The target is ThiS, a small bacterial sulfur carrier protein involved in thiamine biosynthesis. The site is a largely hydrophobic patch of beta strands bordered by loops with charged and polar side chains.

ThiS sequence: MRIELNDEAMQCVEGVSAAQLLAQLKLDRPGTALAVNQTILPRSQWPDYTLQEGDSLLLFQVIAGG

Starting antibody Fv: VH: EVQLVQSGAEVKKPGESLKISCKGSGYRFSHRKVGWVRQMPGKGLEWMGDIFALIDKSYYSEKFKVQVTISADKSISTAYLQWSSLKASDTAMYYCARHLSALIFAFDYWGQGTLVTVSS VL: DIVMTQTPLSLSVTPGQPASISCRSSQSLVDDYGDILLHWYLQKPGQSPQLLIYEGSNRFEGVPDRFSGSGSGTDFTLKISRVEAEDVGVYYCMQTIQGPYTFGQGTKVEIK

Computed backbone of the complex, before any changes:
């Protein structure tokens, strides 16, 4: 299954959740937020969101002042 | 071919309003923050603030927070810097610059600058 | 606000000789993950700034390998192993560990 993470294409296993993918990549740091297909996915929903073919993920920092 | 293209030089009088623009191309505009940096004549660089168009969130240096408004229109990939009432002390070069990534806040690409001159 | 102090403020270098620019911060620029949130820029005469080094030591794409960044904590150095005429301009360090993001006052590099 092909997805994008921060504008870079990658392969992932079918059925993987957002939480599982970010944990596997060691990117599940506090103070980050995730958008899936331009829409914010709240952190509480990361374990329950199953990634789909062609999903565009944007992981970003939520730090005030930039 | 990432580019940030700024609006042209401005000559204004004190008390006038002004909105300058920064159009990004060659990348997904909403995936990166765009910052504004001031350079007063013969001086160094000052970070004014930035905007993340994806969430329409602006972040300001406290020094500039009440002096300017930072905004964006993601439908035309454009960030803005705006004054409601210019002062002579606003005379400077203004750069926009893109963050290197959504996680790394170095400025990798810069606009050409907009010279703003405010004088009687 | 984090104060960034550059030394020297001006540097005159014979072509082909090394140059070294220091940047010191009033607080640590190392985050909880060990990342160094210190960046270096060059502003050539009449030009916009350009990124040289990000996160302490990473050379941005297209930047010659004669440029290197080092340091951690509060003490950082940009080195140019052999200064060339195209390296003339003002060098700035910048921190992004906390807002407001702040620049050093600049180091002007000239060829003598």
């Amino acid at each position: 299954m092909r997805i994008e993470l921060n504008d870079e294409a990658m392969q992932c296993v079918e059925g993987v959740s957002a939480a599982q993918l970010l944990a596997q990549l060691k990117l599940d740091r506090p103070g980050t937020a995730l958008a899936v297909n331009q829409t914010i996915l709240p952190r509480s929903q990361w374990p329950d969101y199953t990634l789909q073919e062609g999903d565009s993920l944007l992981l970003f920092q939520v730090i005030a002042g930039g | 071919e990432v580019q940030l293209v700024q609006s042209g030089a401005e000559v204004k009088k004190p008390g006038e309003s002004l909105k300058i623009s920064c159009k990004g191309s060659g990348y997904r505009f909403s995936h990166r923050k765009v910052g504004w940096v001031r350079q007063m004549p013969g001086k160094g660089l000052e970070w004014m603030g930035d905007i993340f168009a994806l969430i329409d969130k602006s972040y300001y240096s406290e020094k500039f927070k009440v002096q300017v408004t930072i905004s964006a229109d993601k439908s035309i990939s454009t960030a803005y810097l705006q004054w409601s009432s210019l002062k002579a002390s606003d005379t400077a070069m203004y750069y926009c610059a893109r963050h290197l990534s959504a996680l790394i806040f170095a400025f990798d690409y810069w606009g050409q600058g907009t010279l703003v001159t405010v004088s009687s | 606000d984090i104060v960034m102090t550059q030394t020297p403020l001006s540097l005159s270098v014979t072509p082909g000789q090394p140059a070294s620019i220091s940047c010191r911060s009033s607080q640590s620029l190392v985050d909880d993950y060990g990342d160094i949130l210190l960046h270096w820029y060059l502003q050539k005469p009449g030009q916009s700034p350009q990124l040289l080094i990000y996160e302490g030591s990473n050379r941005f794409e297209g930047v010659p390998d004669r440029f290197s960044g080092s340091g951690s904590g509060t003490d950082f150095t940009l080195k140019i192993s052999r200064v060339e005429a195209e390296d003339v301009g003002v060098y700035y360090c910048m921190q992004t560990i906390q807002g407001p993001y702040t620049f050093g006052q600049g180091t002007k590099v000239e060829i003598k």

Binder residues are marked HC (heavy chain) or LC (light chain) and numbered sequentially along each chain. Unmarked residues belong to ThiS, where Leu58, Leu59, Phe60 and Gln61 lie on a strand, flanked by acidic Glu4 and Asp7 and by basic Arg29. All structures and binding outcomes here are predictions, with no experiments behind them.

The first variant changes HC phenylalanine 105 to tyrosine and LC tyrosine 101 to leucine, and predicted binding is essentially unchanged. In CDR-H3, HC Tyr105 still lies against Gln61 and adds a hydrogen bond to its backbone, while LC Leu101 in CDR-L3 lets go of the target's tail, Gly65 and Gly66. Gain and loss may cancel, or both may be minor. The starting design remains the parent sequence, the best so far on which each variant is built.

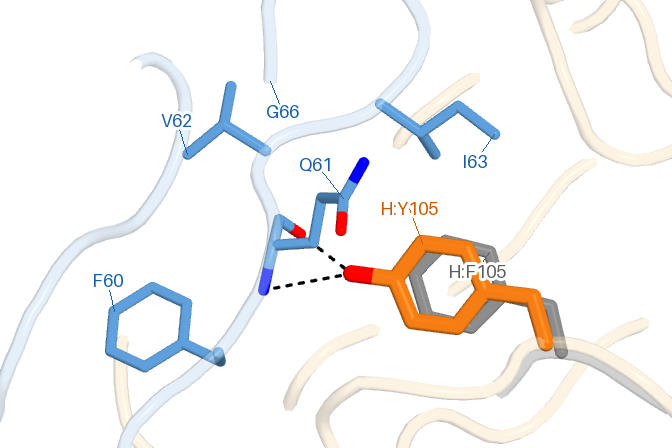
HC phenylalanine 105 to tyrosine near Phe60, Gln61 and Ile63, with the old side chain gray, the new one orange and target residues blue. Each close-up shows one of several predicted models, with close polar atoms joined by dashes; only those that persist from model to model count as bonds in the text.

With HC lysine 33 changed to leucine and HC leucine 103 to tyrosine, the modelled interface deteriorates. HC Leu33 in CDR-H1 cannot make the lysine's hydrogen bond to the Gly66 backbone and only grazes Ile63. In CDR-H3, HC Tyr103 keeps Leu59 and Phe60 and also reaches Leu27. Either the lost bond or the bulkier ring could be responsible, and neither change is kept.

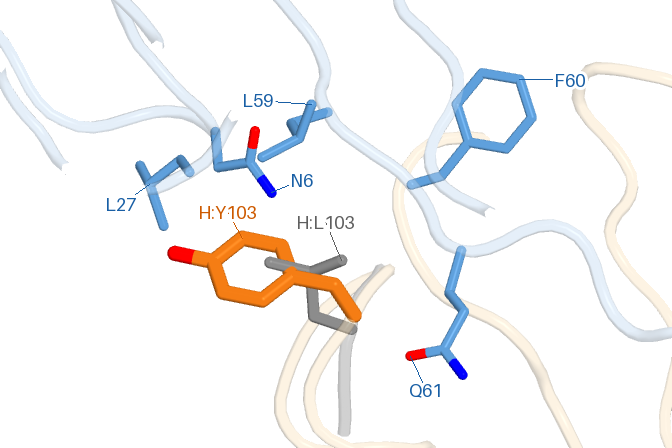
HC leucine 103 to tyrosine beside Leu27, Leu59 and Phe60.

A variant changing HC arginine 28 to isoleucine and HC histidine 31 to methionine ranks lower than the parent sequence. These CDR-H1 changes remove the arginine's salt bridges to Glu4 and Asp7 and the histidine's hydrogen bonds to Asp7 and Gln38. HC Met31 still touches Leu58 and HC Arg32 now pairs with Asp7, but hydrophobic side chains seem a poor match for this acidic edge.

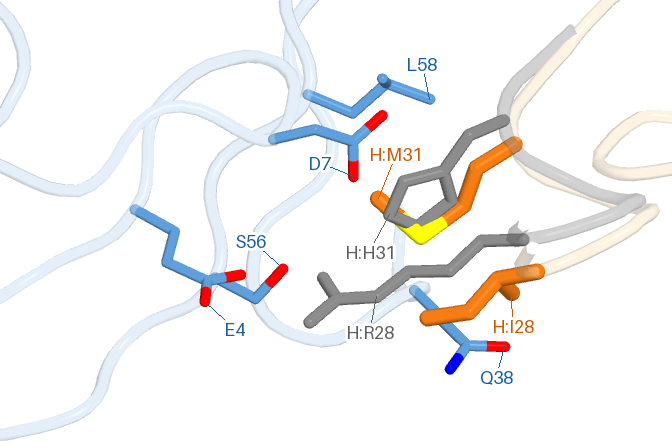
HC arginine 28 to isoleucine and HC histidine 31 to methionine, with Glu4, Asp7, Gln38 and Leu58.

Changing HC arginine 28 to threonine, HC alanine 102 to tyrosine and LC tyrosine 101 to isoleucine greatly reduces predicted binding. HC Tyr102 in CDR-H3 reaches Asn6 and hydrogen bonds to Asp7, but the pose shifts, and HC His31 and HC Phe52 come off Leu58. The arginine's salt bridges also disappear, and LC Ile101 trades the terminal glycines for Ile63. A large ring in place of a methyl group may displace its neighbours, though that effect is not isolated.

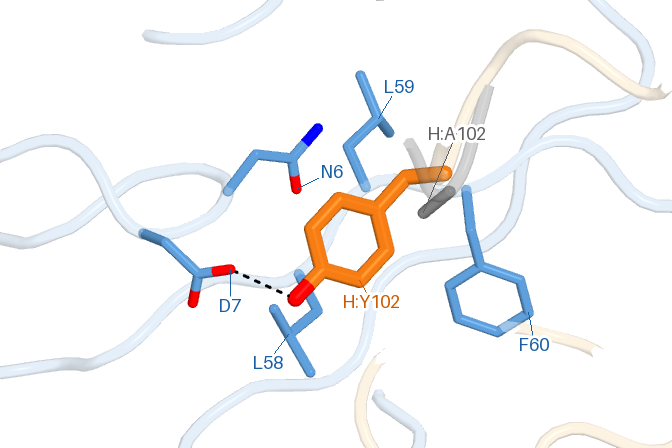
HC alanine 102 to tyrosine among Asn6, Asp7, Leu58 and Phe60.

The next variant takes HC arginine 28 to glycine, HC leucine 54 to isoleucine and LC aspartate 35 to glycine, and is predicted to bind worse. HC Ile54 in CDR-H2 rests on Leu58 where the leucine met Gln38. The glycines remove the salt bridges on both flanks, to Glu4 and Asp7 and to Arg29, which is a plausible source of the decline.

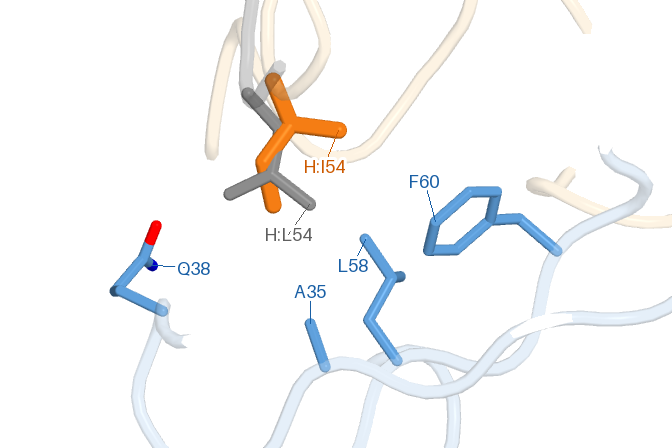
HC leucine 54 to isoleucine near Ala35, Gln38, Leu58 and Phe60.

On its own, HC histidine 31 to lysine is predicted to be harmful. The lysine forms salt bridges with Glu4 and Asp7, hydrogen bonds to Ser56 and retains Leu58, so the contacts do not readily explain this. Perhaps the compact histidine ring, lying against Asp7 and bonding to it and Gln38, fits better than a flexible charged chain.

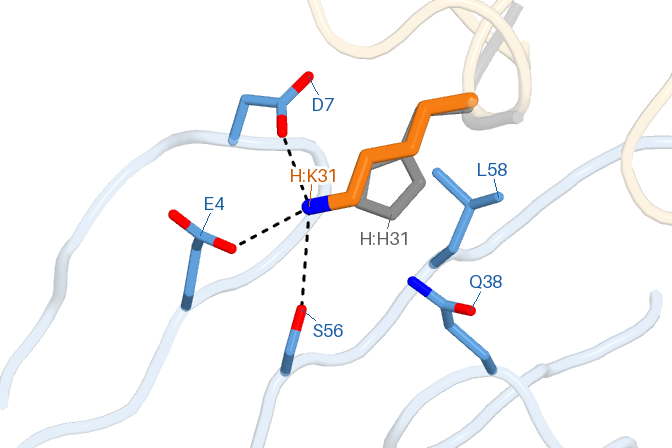
HC histidine 31 to lysine, with Glu4, Asp7, Gln38, Ser56 and Leu58.

When HC lysine 33 changes to arginine, the modelled interface improves, and this becomes the parent sequence. The hydrogen bond moves from the backbone of Gly66 to that of Gln61. A strand residue is probably a steadier anchor than the tip of a flexible tail, and arginine's guanidinium group is well suited to bonding with backbone carbonyls.

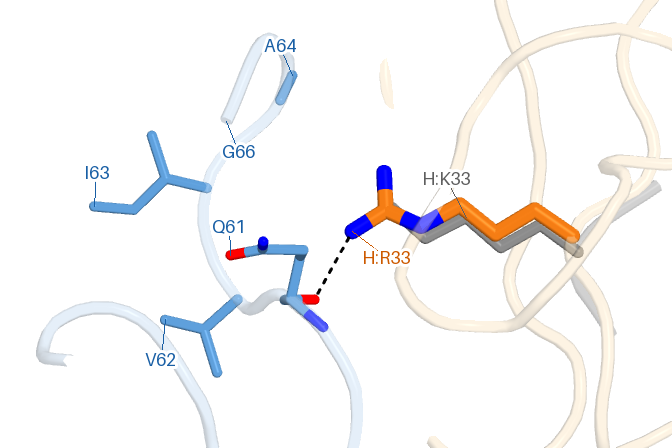
HC lysine 33 to arginine alongside Gln61, Ile63 and Gly66.

Adding HC leucine 54 to phenylalanine, HC lysine 57 to glutamate and LC glycine 99 to leucine gives a variant that ranks higher, and all three are carried forward. In the parent sequence, HC Leu54 only brushes Ala35, Gln38, Leu58 and Phe60, whereas the broader ring sits firmly against them. LC Leu99 in CDR-L3 meets Ile63, as do HC Arg33 and HC Tyr59, while LC Tyr101 releases Gly65. HC position 57 has no lasting contact either way. Fuller hydrophobic packing is the likely benefit, but no single change can be credited.

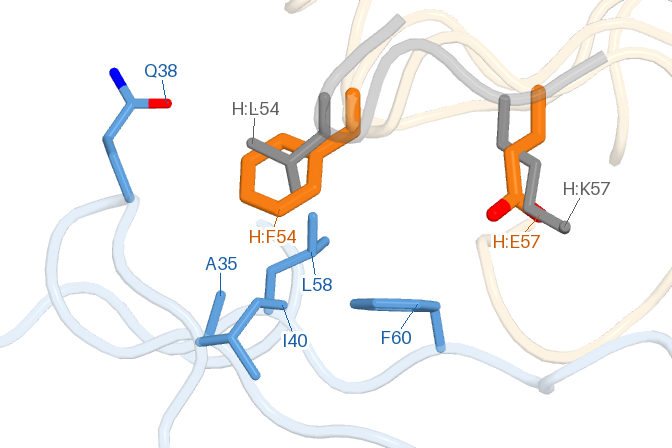
HC leucine 54 to phenylalanine and HC lysine 57 to glutamate, with Ala35, Gln38, Leu58 and Phe60.

HC phenylalanine 52 to leucine, in CDR-H2, reduces predicted binding. The leucine still touches Phe60, but neighbouring HC Phe54 no longer does, and LC Tyr33 loses Pro30. This suggests that the ring both covers Phe60 and helps hold the surrounding interface in place.

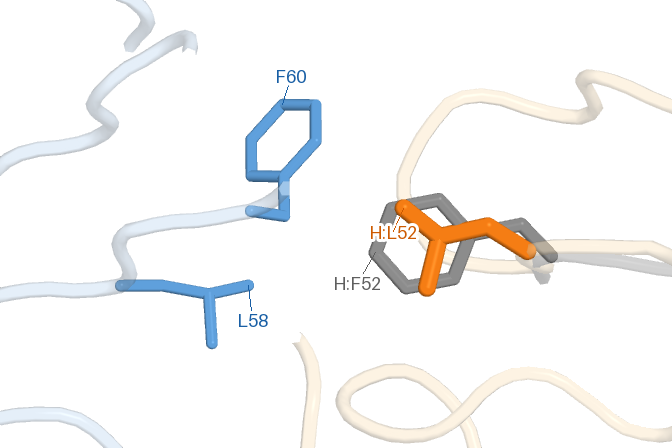
HC phenylalanine 52 to leucine next to Leu58 and Phe60.

LC tyrosine 33 to phenylalanine is predicted to be harmless, ranking about level with the parent sequence, which stays as it is. Either ring at this CDR-L1 position lies against Arg29 and Pro30, so the hydroxyl appears dispensable.

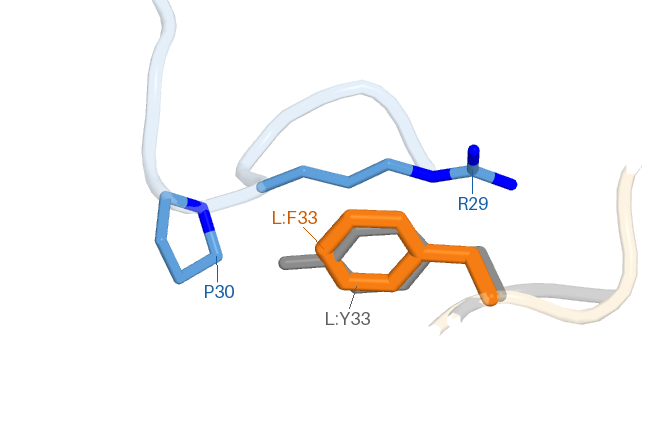
LC tyrosine 33 to phenylalanine beside Arg29 and Pro30.

A variant combining HC histidine 31 to leucine, HC isoleucine 55 to tyrosine and HC alanine 102 to tryptophan is predicted to bind far worse. No reliable binding arrangement emerges, so its contacts cannot be read. In the parent sequence, HC His31 hydrogen bonds to Asp7, and HC Ile55 and HC Ala102 both sit against Phe60. Losing that bond while crowding Phe60 with larger rings is a reasonable guess at the cause.

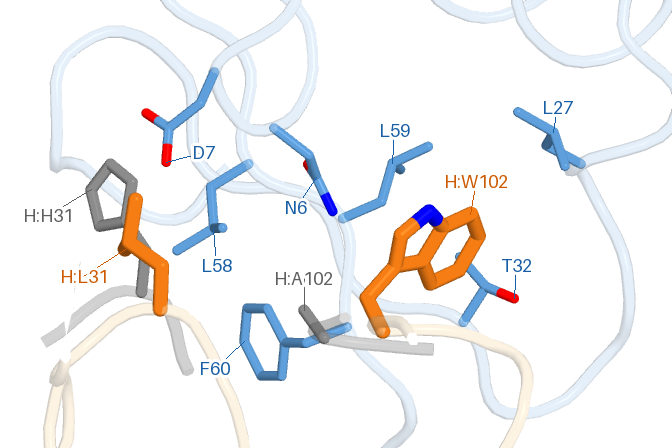
HC alanine 102 to tryptophan and HC histidine 31 to leucine, with Asn6, Asp7, Leu58 and Phe60.

The single change of HC histidine 31 to alanine ranks lower. Alanine keeps Leu58 but neither touches nor bonds to Asp7. Since lysine also falls short despite reaching Asp7, histidine's shape probably matters along with its polarity.

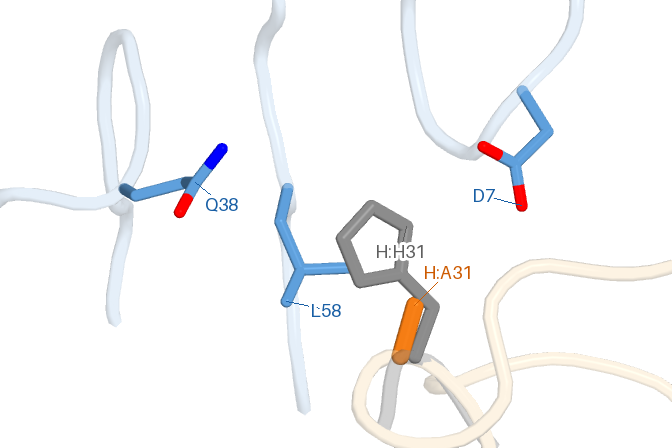
HC histidine 31 to alanine near Asp7, Gln38 and Leu58.

Pairing HC arginine 32 to histidine with LC tyrosine 33 to phenylalanine improves predicted binding, giving a new parent sequence. The LC change is neutral alone, which points to HC His32 or to the combination. The contacts explain little: the histidine just grazes Asp7 where the arginine has no stable partner, HC Leu103 gains Gln61, and LC Leu99 loses Ile63. An indirect effect on the shape of CDR-H1 is possible.

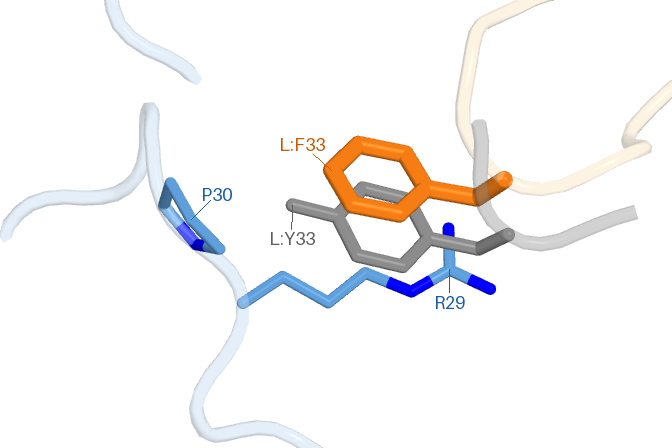
LC tyrosine 33 to phenylalanine, shown with Arg29 and Pro30.

With HC serine 58 changed to threonine and LC tyrosine 101 to phenylalanine, predicted binding is about the same, and neither is kept. HC position 58 in CDR-H2 makes no consistent contact before or after. LC Phe101 gives up only a faint touch on Ile63, which LC Leu99 picks up again.

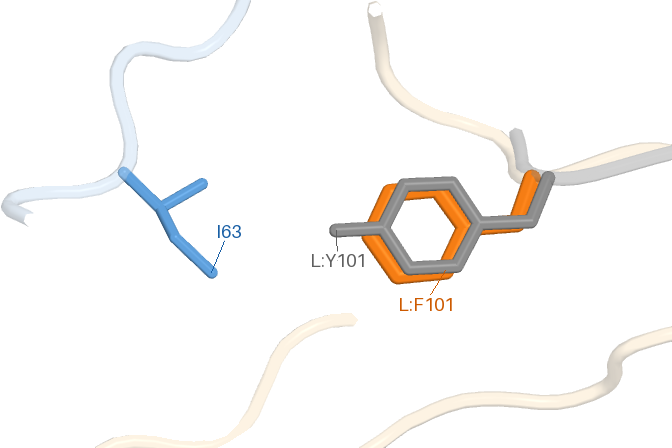
LC tyrosine 101 to phenylalanine near Ile63.

When HC phenylalanine 52 goes to leucine and LC phenylalanine 33 to tryptophan, the modelled interface deteriorates. HC Leu52 keeps Phe60 and LC Trp33 keeps Arg29 and Pro30, but HC Leu103 slips off Gln61. The HC change already ranks lower alone, so the tryptophan need not be at fault.

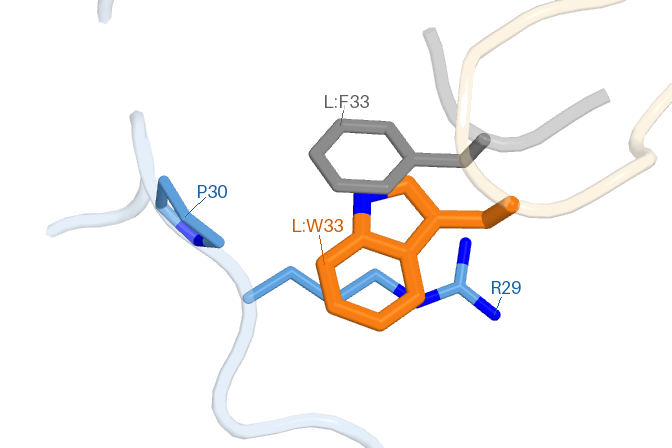
LC phenylalanine 33 to tryptophan beside Arg29 and Pro30.

The best design overall carries HC His32, HC Arg33, HC Phe54, HC Glu57, LC Phe33 and LC Leu99. It ranks far higher than the start, with a confidently predicted interface.

Final sequence: VH: EVQLVQSGAEVKKPGESLKISCKGSGYRFSHHRVGWVRQMPGKGLEWMGDIFAFIDESYYSEKFKVQVTISADKSISTAYLQWSSLKASDTAMYYCARHLSALIFAFDYWGQGTLVTVSS VL: DIVMTQTPLSLSVTPGQPASISCRSSQSLVDDFGDILLHWYLQKPGQSPQLLIYEGSNRFEGVPDRFSGSGSGTDFTLKISRVEAEDVGVYYCMQTIQLPYTFGQGTKVEIK

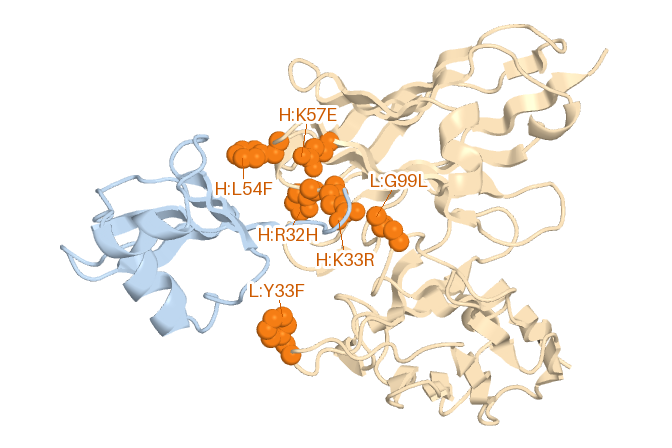
The final complex, with ThiS pale blue, the binder pale orange and side chains that differ from the start as orange spheres.

For this target, the predictions favor close hydrophobic cover around Phe60, supplied by the rings of HC Phe52 and HC Phe54 together with HC Ile55, HC Leu103 and the small HC Ala102. Gln61 offers a further hold, meeting HC Phe105 and forming a backbone hydrogen bond with HC Ala102. At the acidic edge they favor HC Arg28 for Glu4 and Asp7, and histidine specifically at HC position 31. On the other flank, LC Asp35 pairs with Arg29, and an aromatic ring at LC position 33 covers Arg29 and Pro30. Arginine is preferred to lysine at HC position 33, although it has no firm contact in the final model, and gripping the terminal glycines appears unnecessary.

The predictions argue against replacing HC His31 or shrinking HC Phe52 to leucine. Removing the flanking salt bridges or putting a bulky ring at HC position 102 also looks unfavorable, though that evidence comes only from combined changes.